Interviewer: The target is a DUF6265 domain-containing protein from Bacteroidota: MKKALLPLLLIGLLSSCNVAKNPSKALKKLEFLQGNWQYEDQGVHVIEKWNSAPGAMSGTSLLILKGDTAFQENIKVSEVDGKMMYKSTMGKYIIEELKTLPLTRCTARRAVFGNMNQMNSVYICYSFKRGKLFVEMRDLVDNKVIHDKYGLEKIN

The starting nanobody, numbered sequentially along its chain, is: QVQLVESGGGLVQAGGSLRLSCAASGSIDDVGSSGWYRQAPGKERELVAAIFPRYGFIYYADSVKGRFTISRDNAKNTVYLQMNSLKPEDTAVYYCAAQDQDDGRRYWGQGTQVTVSS

All structures and outcomes here are computed predictions, not lab measurements.

Is complex formation favoured or disfavoured by the binder mutations F52I and P53T?

Designer: Strongly disfavoured, in the prediction. In CDR2, F52 rests against target V44, L63 and L65, and P53 against target D148. The variant has no reliable pose. Losing aromatic bulk or proline's rigidity could be responsible, and the starting design remains the baseline.

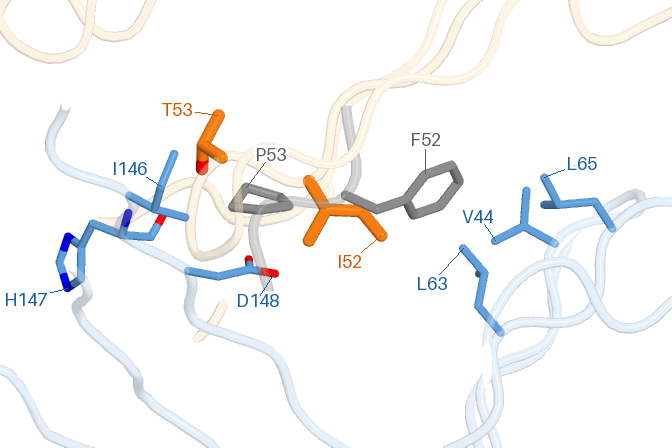
F52I and P53T overlaid on the starting pose, with old side chains gray, new ones orange, and target residues including V44, L63 and D148 blue. Each close-up shows one of several predicted models, with close polar atoms joined by dashes; the discussion ignores those that don't recur across predictions.

Interviewer: How would S33I with F57V change engagement with the target?

Designer: Predicted engagement strengthens greatly. In CDR1, position 33 trades a backbone hydrogen bond to target D148 for packing against target Y39 and Y150, whose rings plausibly suit isoleucine. In CDR2, the smaller V57 keeps target L63 but releases L65 and A70. The framework also gains hydrogen bonds to target D41 and Q42. Neither mutation can take sole credit, and both enter the baseline.

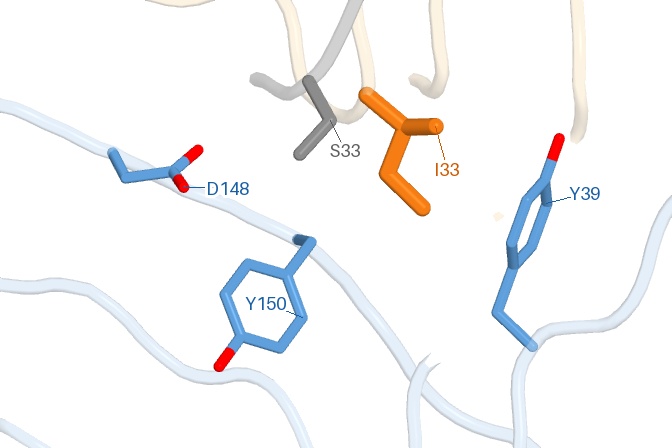
S33I beside target Y39, D148 and Y150.

Interviewer: Is P53T alone enhancing, neutral or detrimental for predicted affinity?

Designer: Highly detrimental, so proline stays. Threonine replaces packing against target D148 with hydrogen bonds to it. Those contacts don't explain the loss; perhaps proline holds CDR2 in a useful shape.

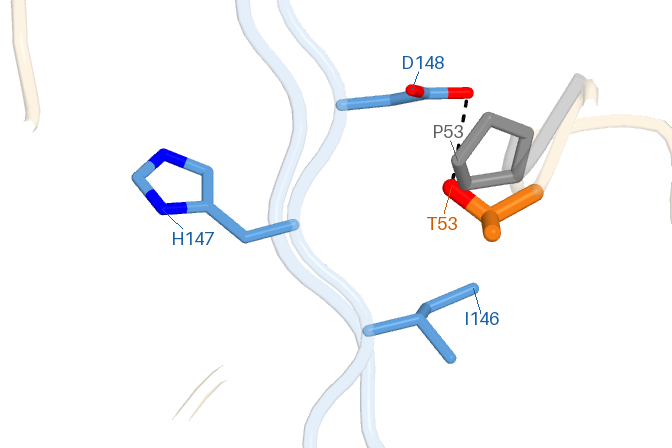
P53T beside target I146, H147 and D148.

Interviewer: Does F52L bring stronger predicted binding than the baseline?

Designer: No, modelled binding weakens sharply. The baseline's F52 covers target V44, V46 and L63, whereas the leucine variant cannot be placed with confidence. Hydrophobicity alone seems insufficient: this patch may need phenylalanine's broad, flat ring.

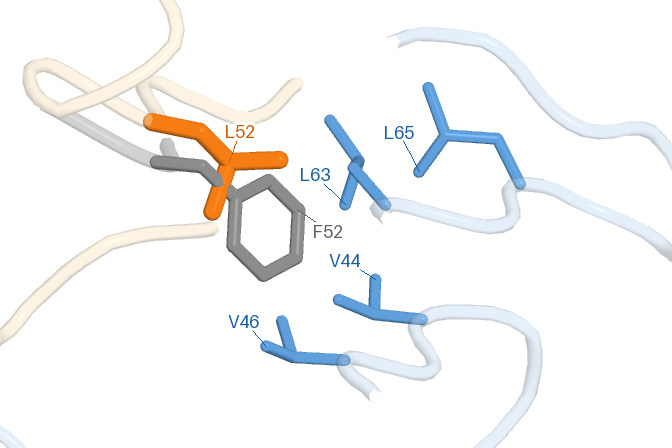
F52L among target V44, V46, L63 and L65.

Interviewer: Rate F52L with Y55F: helps, hurts or neutral?

Designer: It hurts badly in the prediction, leaving the pose uncertain. Y55 in CDR2 packs against target V46, L63 and F71 and hydrogen-bonds to S61 and Y150. Phenylalanine lacks its hydroxyl, but F52L is already damaging alone, so the hydroxyl's value remains unclear.

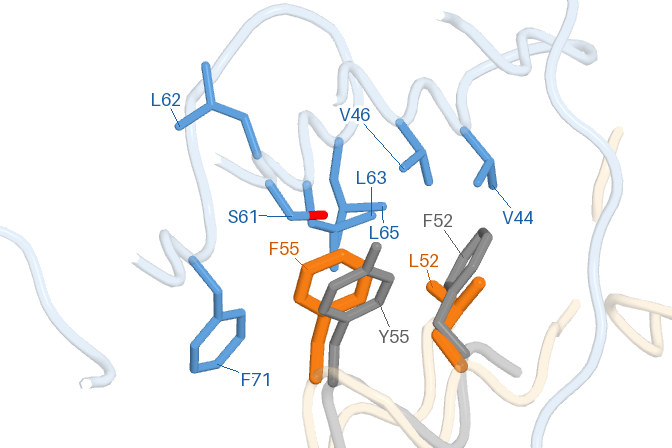
F52L and Y55F with target V46, S61, L63 and F71.

Interviewer: Suppose someone swaps in Y55D and R106A. Is that an upgrade?

Designer: No, a large predicted downgrade, with no dependable pose. Aspartate puts a charge where Y55's ring meets hydrophobic target residues. In CDR3, alanine cannot keep R106's salt bridge to target D41 or its hydrogen bond to Y39. Either loss could matter.

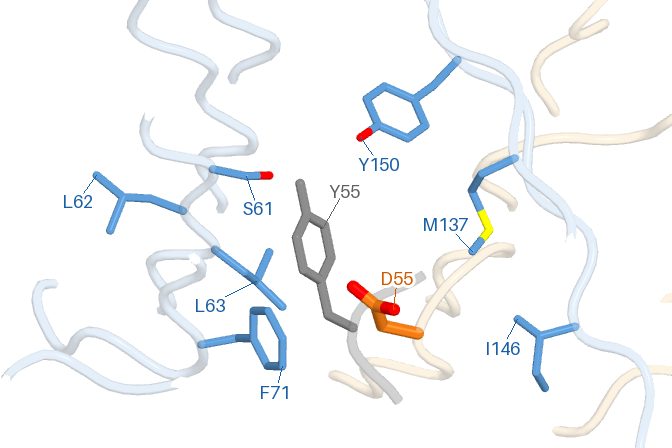
Y55D overlaid on the baseline pose, near target S61, L63, F71 and Y150.

Interviewer: Do F52W and Q101D favour complex formation?

Designer: They are predicted to disfavour it heavily, and no convincing pose emerges. Tryptophan may be too bulky for F52's patch. Q101 in CDR3 lies against target K149, so aspartate might look attractive, but any charge pairing fails to rescue this combination.

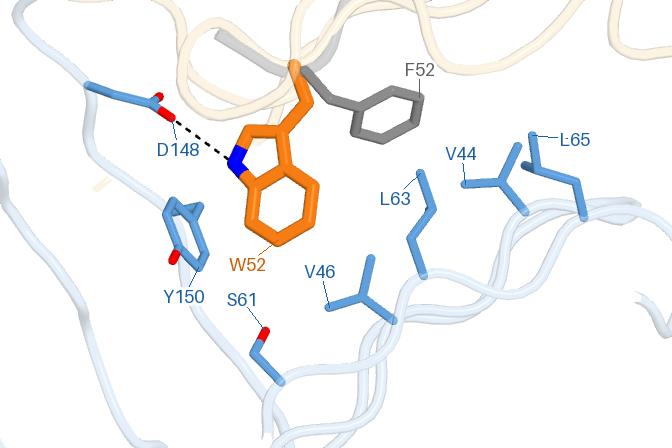
F52W among target V44, V46, L63 and Y150.

Interviewer: What does G56R do to engagement?

Designer: It strengthens predicted engagement. This CDR2 glycine has no persistent target contact, while arginine reaches target V141 and I146. Both are hydrophobic, so the gain plausibly comes from packing along arginine's long side chain. G56R joins the baseline.

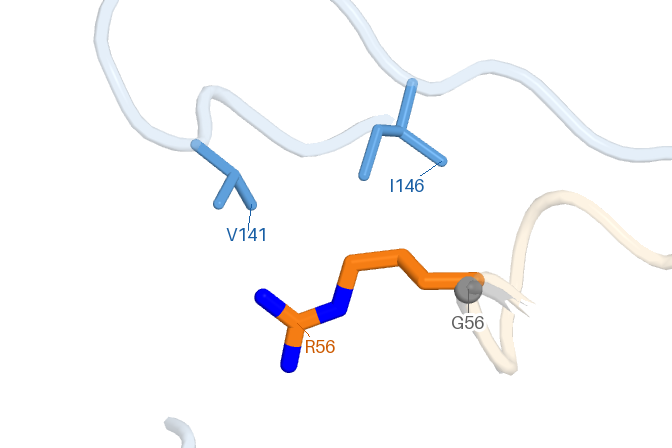
G56R beside target V141 and I146.

Interviewer: How would you classify R54L with V57W?

Designer: Severely detrimental to computed affinity. R54 in CDR2 forms salt bridges with target E48 and E73 and hydrogen bonds with S61 and Y150, which a leucine side chain cannot supply. Tryptophan might also crowd V57's spot against target L63. Without a trustworthy pose, both explanations are tentative.

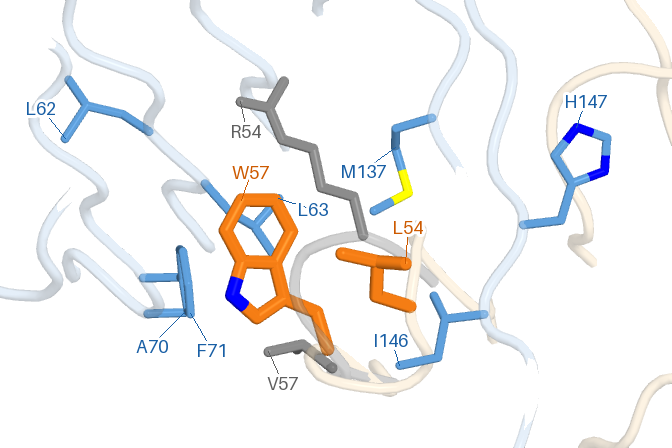
R54L and V57W overlaid on the baseline pose, near target L63, F71 and M137.

Interviewer: Are F52L and R106Y together expected to bind more strongly than the baseline?

Designer: No, predicted binding is far weaker, and the placement is unresolved. Tyrosine cannot reproduce R106's salt bridge to target D41, although F52L by itself could account for the result.

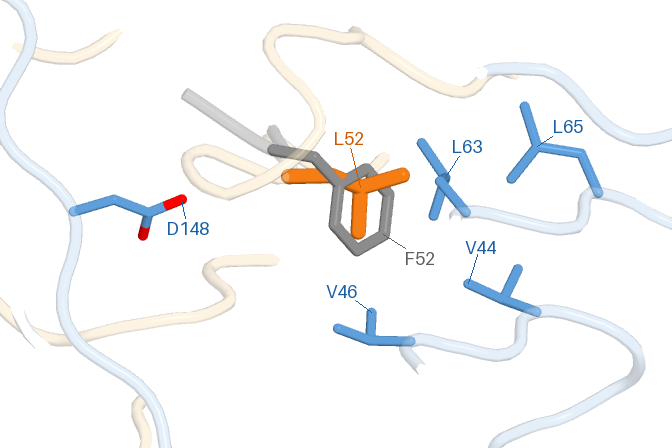
F52L overlaid on the baseline pose, near target V44, V46 and L63.

Interviewer: Does Y55V help, hurt or make no difference?

Designer: It hurts greatly in the model, which finds no credible pose. Y55 spans target V46, L62, L63 and F71 while hydrogen-bonding to S61 and Y150. Valine has no hydroxyl and is probably too short to fill that space.

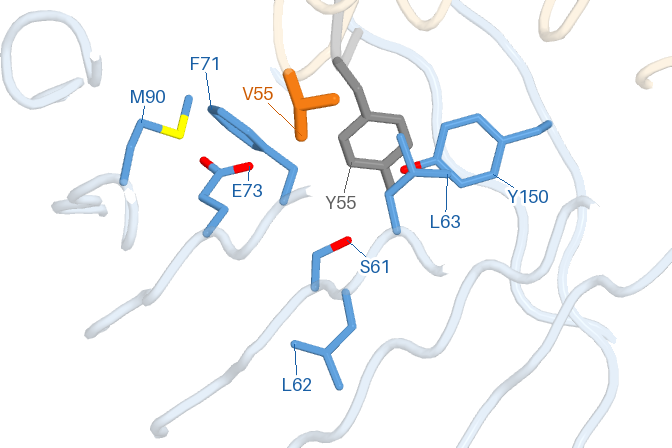
Y55V with target S61, L63, F71 and Y150.

Interviewer: Would swapping in I33S and R54M be an upgrade?

Designer: More of a wash, by prediction, so the baseline stands. S33 exchanges packing against the target's tyrosines for hydrogen bonds to target D148 and Y150. M54 loses the salt bridges but keeps contact with target M137, D148 and Y150 and adds V135 and E136. The pose shifts, and the new contacts may offset the losses. Arginine's charge thus appears dispensable in this combination.

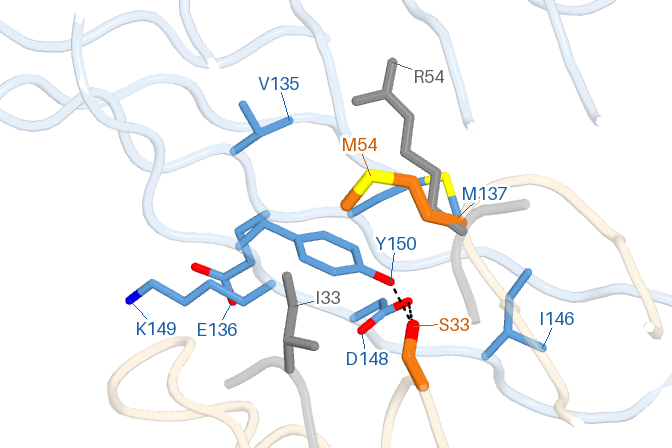
I33S and R54M with target V135, M137, D148 and Y150.

Interviewer: Is the complex favoured or disfavoured by Y59Q and Q99H?

Designer: Markedly disfavoured, the prediction says. In CDR2, Y59 touches target V44, L65 and K66 and hydrogen-bonds to K66; glutamine retains only L65. In CDR3, H99 keeps the contacts with target G151 and adds Y39 and Y150. Elsewhere, binder F52 and Y55 each lose a packing partner. Thinner CDR2 packing may outweigh the gains, though neither mutation is isolated.

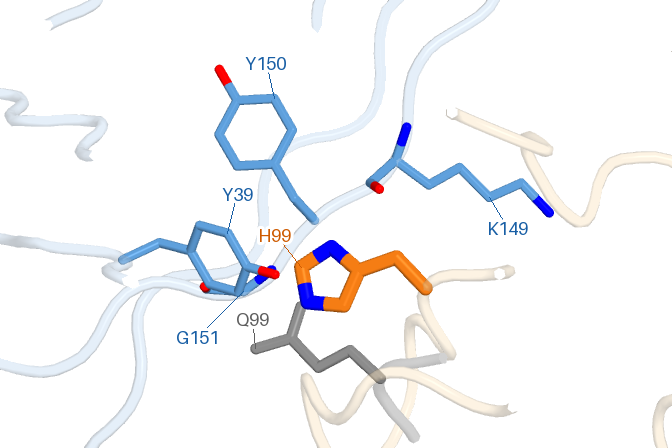
Q99H beside target Y39, Y150 and G151.

Interviewer: How would Q101M with R106K alter engagement?

Designer: Modelled engagement strengthens. M101 preserves glutamine's backbone hydrogen bond to target K129 and its packing against K149 and Y150, and adds target F134, a natural partner for a flexible, nonpolar side chain. K106 loses packing against target Y39 but keeps the hydrogen bond to it and the salt bridge to D41. Both are carried forward, with the credit belonging to the pair.

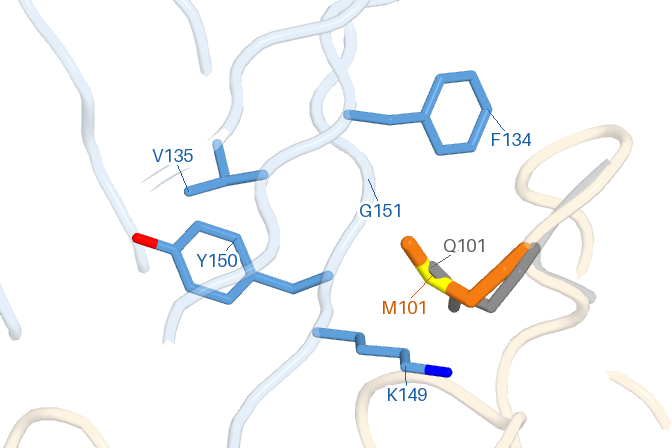
Q101M beside target F134, K149 and Y150.

Interviewer: Classify F52E with Y59R: enhancing, neutral or detrimental?

Designer: Very detrimental to predicted affinity, with no well-defined pose. Glutamate brings a charge to the target's hydrophobic V44, V46 and L63, while arginine replaces a ring beside target K66 with a like charge. Both are plausible penalties.

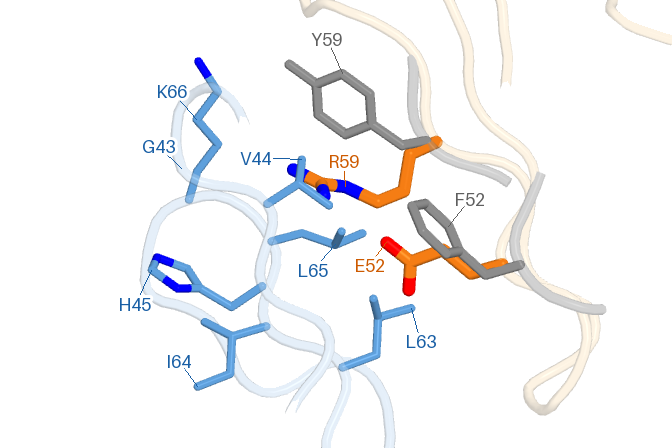
F52E and Y59R overlaid on the baseline pose, near target V44, L63, L65 and K66.

Interviewer: Does Y55L improve on the baseline's predicted binding?

Designer: No, computed binding weakens. Leucine retains target F71 but loses tyrosine's other packing and its hydrogen bonds to target S61 and Y150. The drop is milder than with valine on the earlier baseline, perhaps because leucine reaches farther.

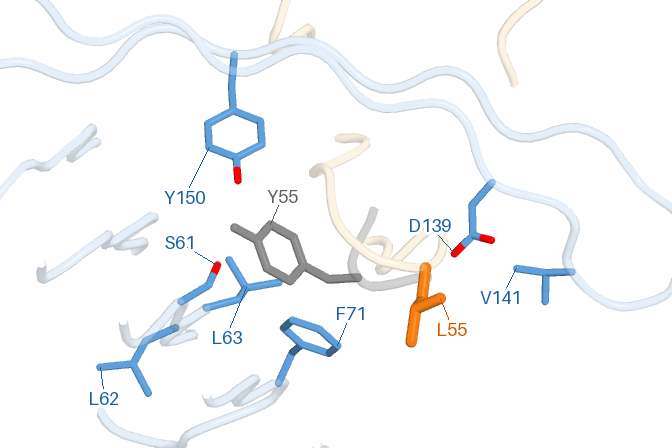
Y55L with target S61, L63, F71 and Y150.

Interviewer: Which design is best overall?

Designer: The one carrying S33I, G56R, F57V, Q101M and R106K, which has a confidently modelled interface and is predicted to be far better than the start: QVQLVESGGGLVQAGGSLRLSCAASGSIDDVGISGWYRQAPGKERELVAAIFPRYRVIYYADSVKGRFTISRDNAKNTVYLQMNSLKPEDTAVYYCAAQDMDDGRKYWGQGTQVTVSS

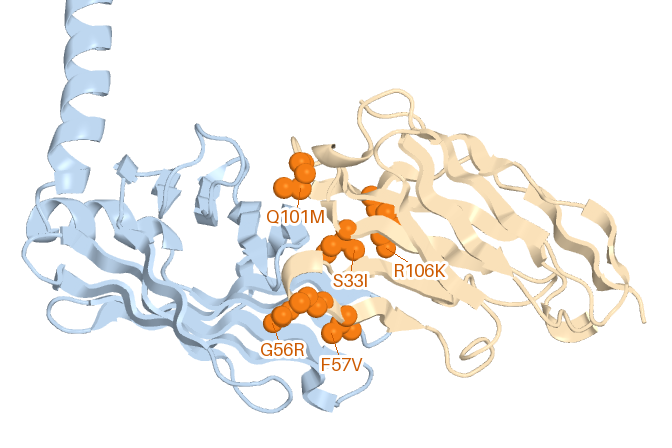
The final complex, with the target pale blue, the binder pale orange and the mutated side chains as orange spheres.

Interviewer: What does this target want from a binder?

Designer: The predictions favour a CDR2 fitted closely to the target's strands: phenylalanine at 52 over target V44, V46 and L63, proline at 53, and tyrosine at 55 for both packing and hydrogen bonds. Binder Y59 also looks worth keeping. R54 pairs with target E48 and E73, although methionine is tolerated there alongside I33S, and arginine at 56 extends the packing to target I146.

Around that core, they favour isoleucine at 33 against target Y39 and Y150 together with valine at 57, and methionine at 101 near target F134 together with lysine at 106 facing target D41. They argue against leucine at 52, threonine at 53 and smaller aliphatic residues at 55. Every design that replaces binder F52, P53 or Y55 fares worse, even when the mutation looks conservative.